Substitutions in a minibinder against mosquito odorant-binding protein 56e

The starting design was a helical minibinder of 93 residues, set against odorant-binding protein 56e from Culicidae, the mosquitoes. All structures and outcomes here were computed rather than measured, so any statement about binding is a prediction drawn from a modeled interface.

Target sequence, possibly a single domain of the protein: MNRLQVALFLTVFVLAHVQADEASDKEQAKEQAKQMLRSMTQKCKEAEGASDDDVEAMIDDVMPESQVQKCFHSCVQQQFGVSDGQKFLQQGFLEIMMMAVGNDEQQQGHAKEVAEECDGVANEDRCQLAVDIMTCVKQGMEKRGMKVDR

Starting binder sequence: DLKEEVEELIDELEELYEEYESNSEETTVKFLIKVRKKIRKYAKKYPDDFAAEFKAEMKKRKLSKELRDILDFLVFMFEVSDQYFDELEEELQ

The binder met the target mainly through its second and fourth helices. Thr27, Thr28, Val29, Leu32 and Ile33, in and just before helix 2, covered a patch formed by the target's Met40, Gln79, Phe80, Gly81, Glu95, Ile96 and Met99. On helix 4, Glu66, Asp69, Ile70, Phe73, Phe76 and Val80 followed a target helix from Met40 back to Asp25. The binder's Met77, Ser81 and Tyr84 reached the target's His17 and Val18, and its Glu91 lay against the target's Asn103. Salt bridges joined the binder's Glu21 and Lys30 to the target's Lys43 and Glu95, respectively.

Candidate 1. Phe73Ile, in helix 4, made the binder far less likely to bind, by the model. The phenylalanine had rested against the target's Gln32, Ala33 and Met36, and with isoleucine the binder could not be placed reliably. Both side chains are hydrophobic, so the site probably needed the reach and flat face of the ring, which a shorter, branched residue cannot supply.

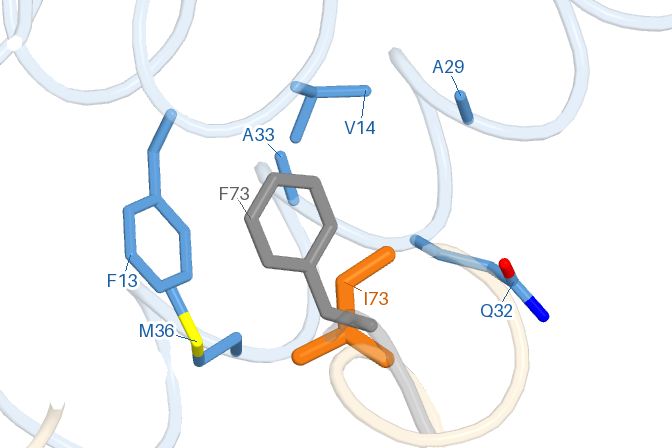
Phe73Ile near the target's Phe13, Gln32, Ala33 and Met36, with the old side chain in gray, the new one in orange and target residues in blue. These views use one predicted model apiece and draw its polar contacts as dashes; the discussion ignores those that don't recur across predictions.

Candidate 2. With Val29Ile, in helix 2, the predicted likelihood of binding stayed about the same. Valine had touched the target's Phe80, Glu95 and Ile96. Isoleucine kept Glu95 and Ile96 but exchanged Phe80 for Met99, suggesting that the site had room for an extra carbon and gained little from it. The substitution was not kept.

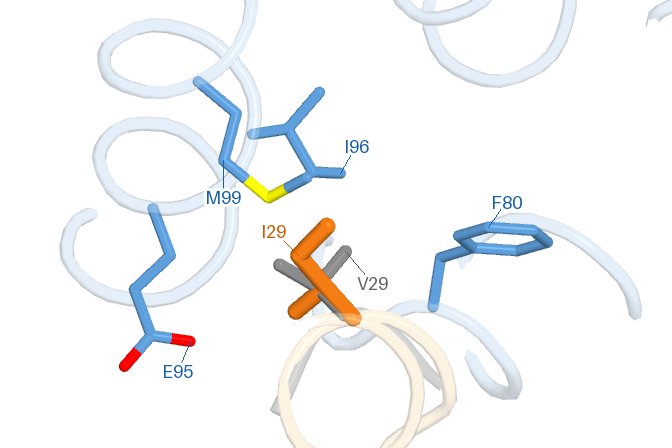
Val29Ile beside the target's Phe80, Glu95, Ile96 and Met99.

Candidate 3. The model judged Ile33Gln, a turn further along helix 2, less likely to bind. Isoleucine had sat against the target's Met99, whereas glutamine only grazed Met99 and Glu95. A polar amide is a poor partner for a methionine side chain, and the weakened hydrophobic contact was the probable cost.

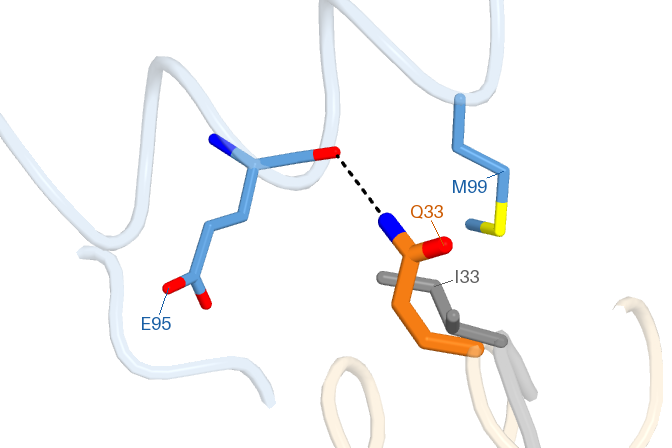
Ile33Gln with the target's Glu95 and Met99.

Candidate 4. Met77Leu, in helix 4, left the binder about as likely to bind, by the model. Methionine had leaned on the target's Val18, while leucine found no lasting partner. Elsewhere, the binder's Leu88 picked up the target's Met98. Either the Val18 contact mattered little or the new one offset its loss. Methionine was retained.

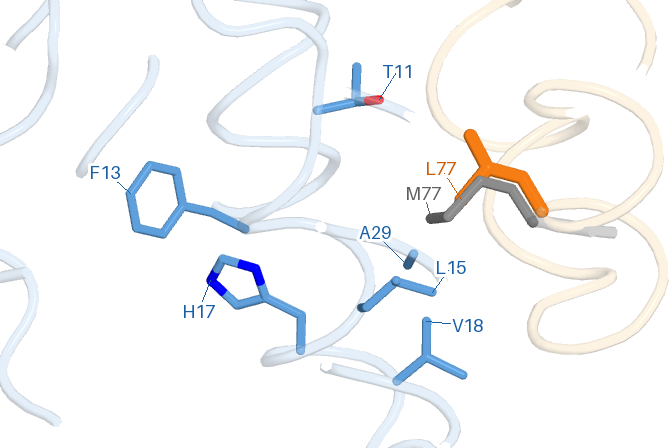
Met77Leu among the target's Phe13, Leu15, His17, Val18 and Ala29.

Candidate 5. Glu66Arg reversed a charge on helix 4, and binding became far less likely in the model. Glutamate had lain against the target's Ser39 and Met40. Arginine formed a hydrogen bond to the Ser39 backbone, but it left Met40 and brought its positive charge close to the target's Lys43. Repulsion may have added to the cost of losing the glutamate's fit, and the new hydrogen bond did not compensate.

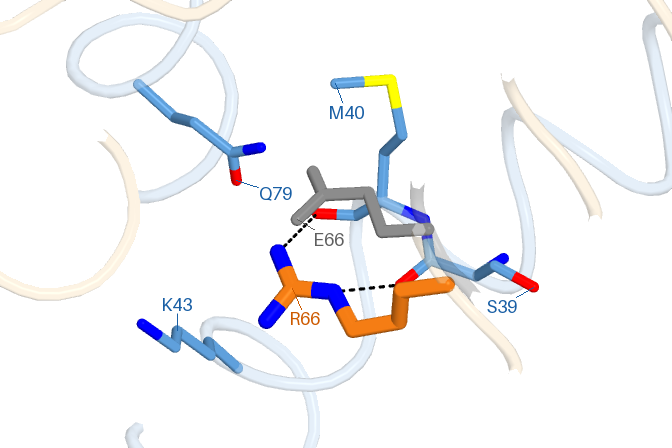
Glu66Arg near the target's Ser39, Met40, Lys43 and Gln79.

Candidate 6. Leu32Ala, in helix 2, was predicted to be much less likely to bind. Leucine had pressed against the target's Met40, and with alanine the model found no dependable arrangement of the complex. Trimming the side chain to a methyl group presumably left a gap where the binder's helices closed around that methionine.

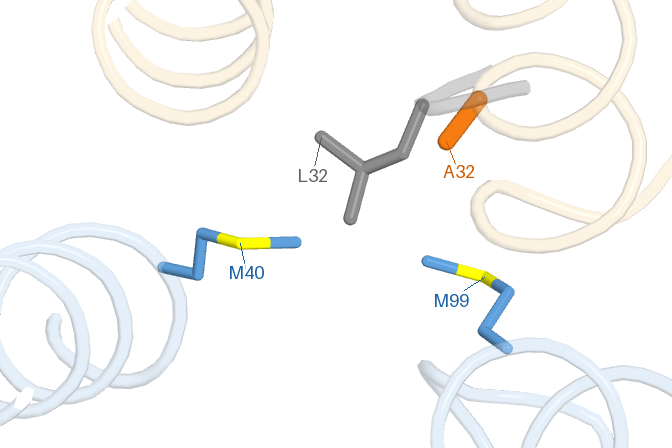
Leu32Ala with the target's Met40 and Met99.

Candidate 7. After Phe76Arg, in helix 4, the modeled chance of binding fell steeply. Phenylalanine had covered the target's Gln28, Ala29 and Gln32. Arginine still touched these residues and added a salt bridge to the target's Asp25 and a hydrogen bond to Gln28, so the contacts alone did not explain the fall. A rigid nonpolar ring may cover the small Ala29 and its neighbors better than a flexible, charged chain.

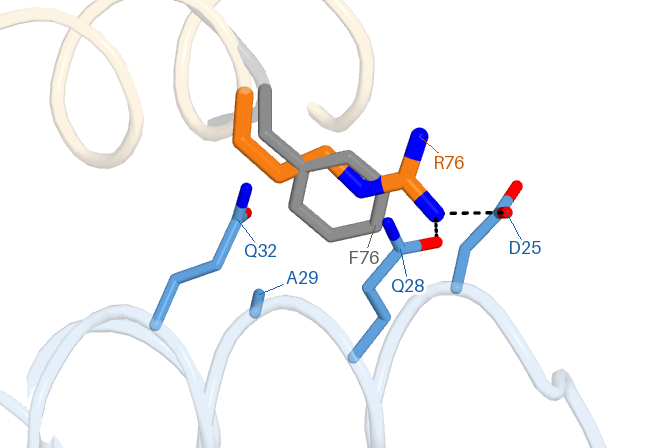
Phe76Arg against the target's Asp25, Gln28, Ala29 and Gln32.

Candidate 8. Glu21Phe, in helix 1, gave a design less likely to bind, by the model. The glutamate's salt bridge with the target's Lys43 was replaced by simple contact between the ring and the lysine. A ring can lie along a lysine's carbon chain but cannot balance its charge, which plausibly accounted for the decline.

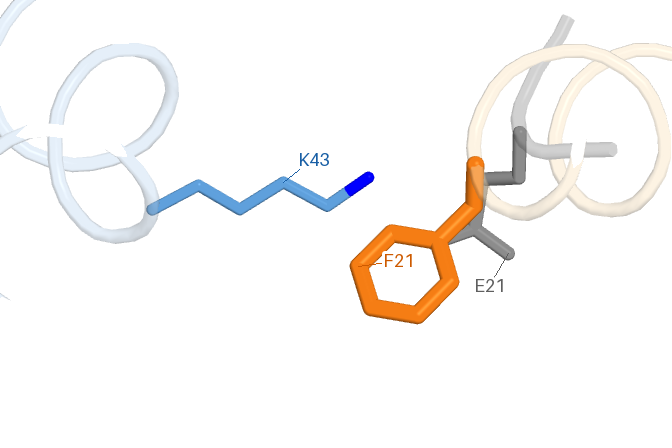
Glu21Phe next to the target's Lys43.

Candidate 9. The model rated Thr27Leu, in the loop before helix 2, far less likely to bind. Threonine had fitted against the target's Phe80 and Gly81, and the leucine variant had no trustworthy placement. Leucine may have been too bulky for this close approach. Threonine at the start of a helix can also cap it with its hydroxyl, so the substitution might have unsettled the binder itself.

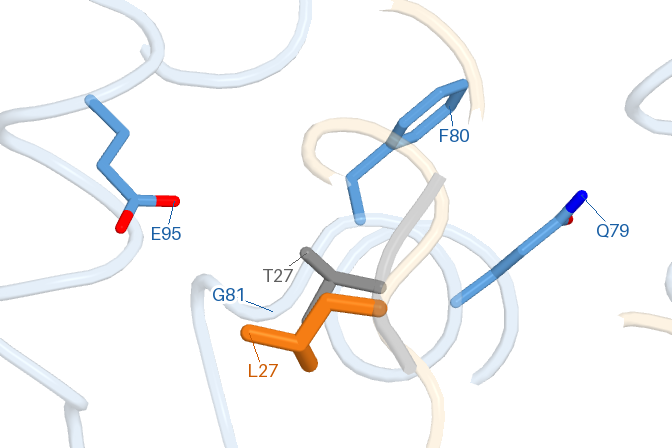
Thr27Leu near the target's Gln79, Phe80, Gly81 and Glu95.

Candidate 10. Phe76Gly removed the side chain at position 76 and sharply lowered the predicted likelihood of binding. Where the ring had covered the target's Gln28, Ala29 and Gln32, glycine only brushed Gln32. The binder shifted on the target, losing its Glu21 salt bridge to Lys43 and its Thr27 contact with Phe80. Glycine also tends to loosen helices, but together with the arginine result this suggested that the ring itself helped seat the binder.

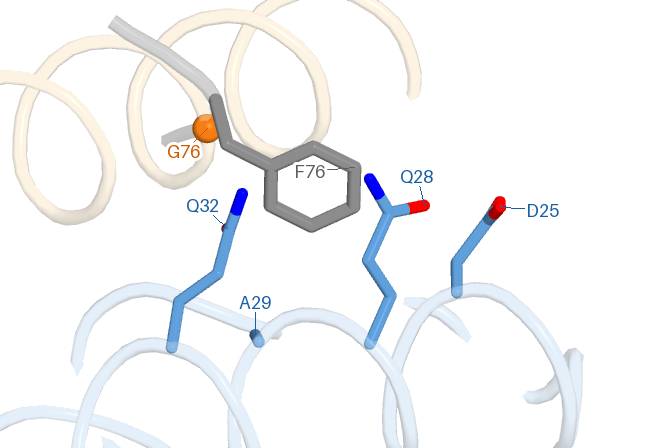
Phe76Gly with the target's Asp25, Gln28, Ala29 and Gln32.

Candidate 11. Glu87Arg, in the binder's C-terminal loop, was neither more nor less likely to bind to any clear degree, by the model. Glutamate had just reached the target's Asn103, and arginine settled more fully against it. This peripheral position appeared to tolerate either charge. The starting sequence remained the best design so far.

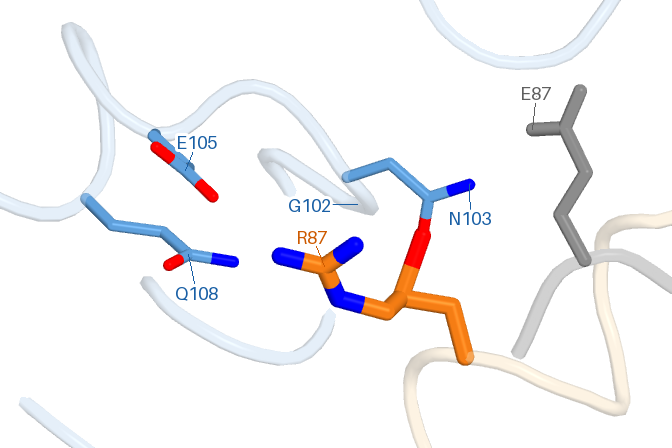
Glu87Arg near the target's Gly102, Asn103, Glu105 and Gln108, with the old binder superimposed on the new pose.

Candidate 12. With Glu66Asn, the binder was far less likely to bind, by the model. Glutamate had contacted the target's Ser39 and Met40, while the asparagine variant yielded no reliable complex. Asparagine is neutral, so repulsion from the target's Lys43 could not explain both results at this position. More probably the glutamate itself was needed, for its length, its negative charge or both.

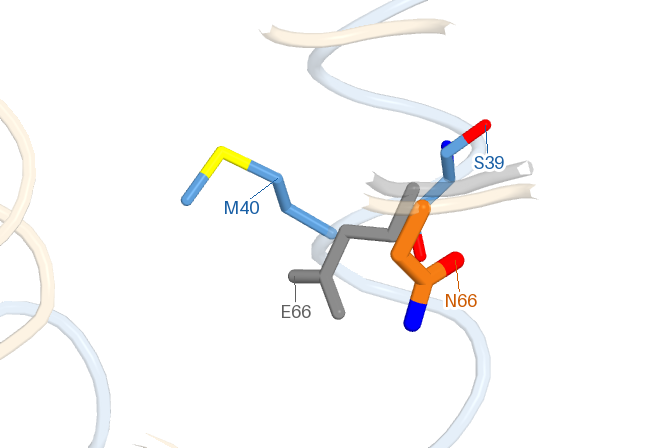
Glu66Asn beside the target's Ser39 and Met40.

Candidate 13. Leu88Ser, in the C-terminal loop, made the binder more likely to bind, by the model. Leucine had held no consistent contact with the target, and serine only skimmed the target's Asn103, so the contacts did not account for the gain. A small polar residue may simply have suited the loop better than a hydrophobic one with no target partner. This became the best design so far, and Ser88 was carried forward.

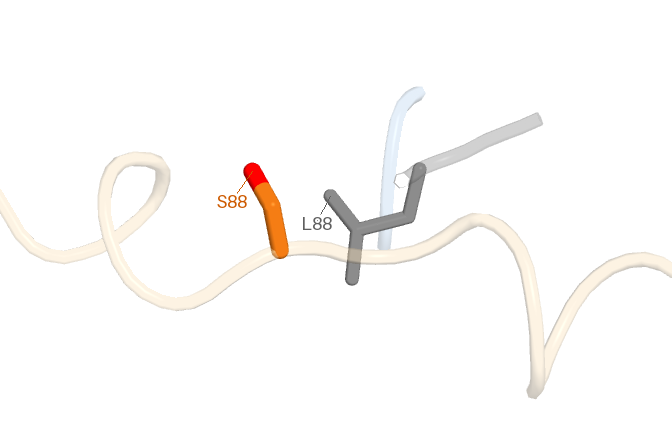
Leu88Ser with the old binder superimposed on the new pose and no target residue near enough to show.

Candidate 14. Thr28Ser, at the start of helix 2, raised the modeled likelihood of binding above that of the Leu88Ser design. Threonine had touched the target's Met40, Gln79 and Phe80, with hydrogen bonding to Gln79 that included a link between the backbones. Serine kept that bonding and the Phe80 contact but gave up Met40. The binder's Val29 gained contact with the target's Phe80, while its Phe73 lost the target's Val14. Dropping a methyl group while keeping the hydroxyl may have let the helix settle more comfortably. The best design so far now carried both serines.

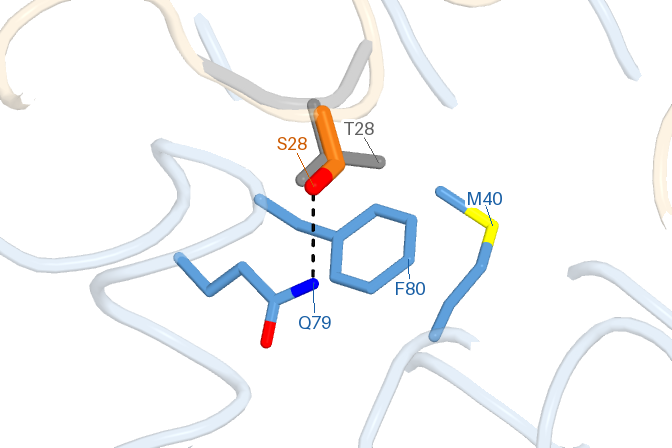
Thr28Ser against the target's Met40, Gln79 and Phe80.

Candidate 15. Glu90Lys, also in the C-terminal loop, made no real difference to how likely the model found binding. Neither side chain engaged the target consistently. The binder's Met77 lost contact with the target's Val18, and its Ser81 and Tyr84 no longer lay against the target's His17, which hinted that this edge of the interface contributed little. Glutamate stayed.

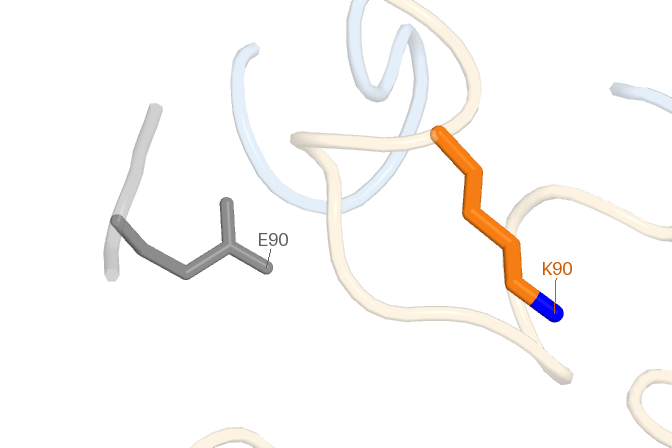
Glu90Lys with the old binder overlaid on the new pose and no target residue within drawing distance.

Candidate 16. By the model, Ile70Ala in helix 4 was less likely to bind than the best design so far. Isoleucine had spanned the target's Met36 and Met40, whereas alanine reached only Met36. The binder's Leu32 also lost the target's Met99. As at position 32, a methyl group seemed too small to fill the space beside Met40.

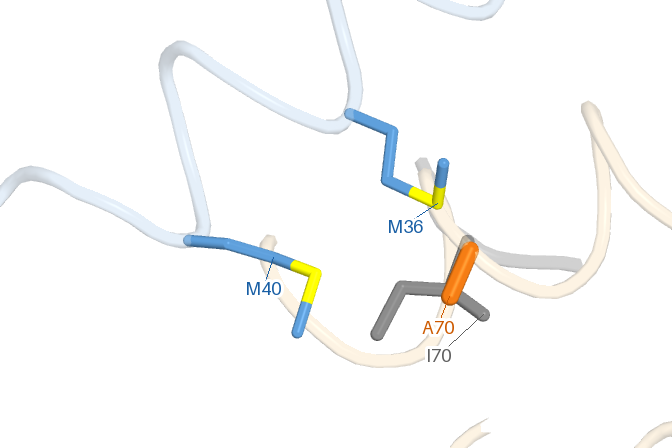
Ile70Ala with the target's Met36 and Met40.

Candidate 17. Val29Ala left the predicted chance of binding essentially level. Of the valine's target partners, Phe80, Glu95 and Ile96, alanine kept only Ile96, and the binder's Ser81 and Tyr84 again slipped off the target's His17. With both a larger and a smaller residue tolerated, position 29 appeared undemanding despite its place in the interface. Valine was retained.

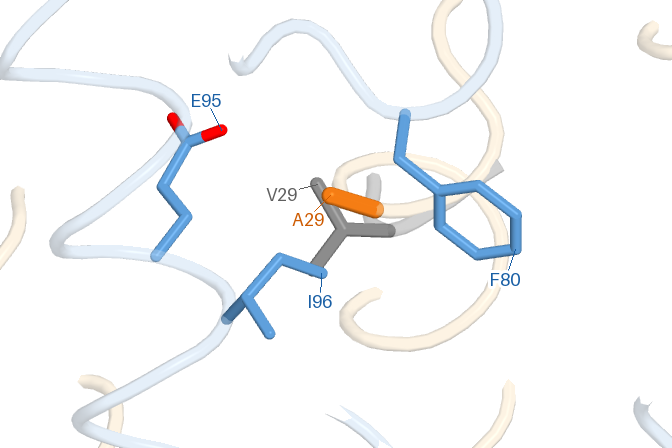
Val29Ala near the target's Phe80, Glu95 and Ile96.

The best design overall was candidate 14, carrying Leu88Ser and Thr28Ser. By the model it was far more likely to bind than the starting design, and its interface was predicted with confidence.

Final binder sequence: DLKEEVEELIDELEELYEEYESNSEETSVKFLIKVRKKIRKYAKKYPDDFAAEFKAEMKKRKLSKELRDILDFLVFMFEVSDQYFDESEEELQ

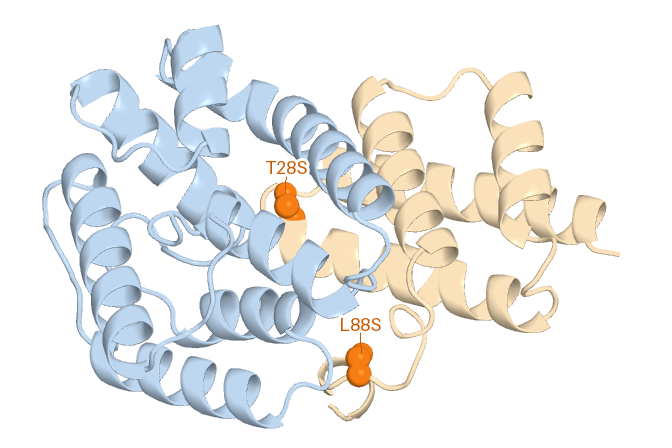
The final complex, with the target in pale blue, the binder in pale orange and the side chains that differ from the start as orange spheres.

For this target, the predictions favored substantial hydrophobic side chains along the helix running from Gln28 to Met40 and over Met99. On the binder, that meant phenylalanine at 73 against the target's Ala33 and Met36, phenylalanine at 76 over Ala29, Leu32 and Ile70 around Met40, and Ile33 on Met99. Every smaller or more polar replacement tried at these positions was disfavored, even one that added a salt bridge.

Near the target's Gln79, Phe80 and Gly81, the model preferred small hydroxyl-bearing residues: threonine over leucine at binder position 27, and serine over threonine at 28. It also favored glutamate at 66, beside the target's Ser39 and Met40, and at 21, although the salt bridge from Glu21 to the target's Lys43 was not among the final design's contacts. Binder positions 29, 77, 87 and 90 tolerated the substitutions tried, and serine was preferred to leucine at 88. The changes the predictions weighed against most heavily were replacing either interface phenylalanine, shrinking Leu32, putting leucine at 27 and giving up Glu66.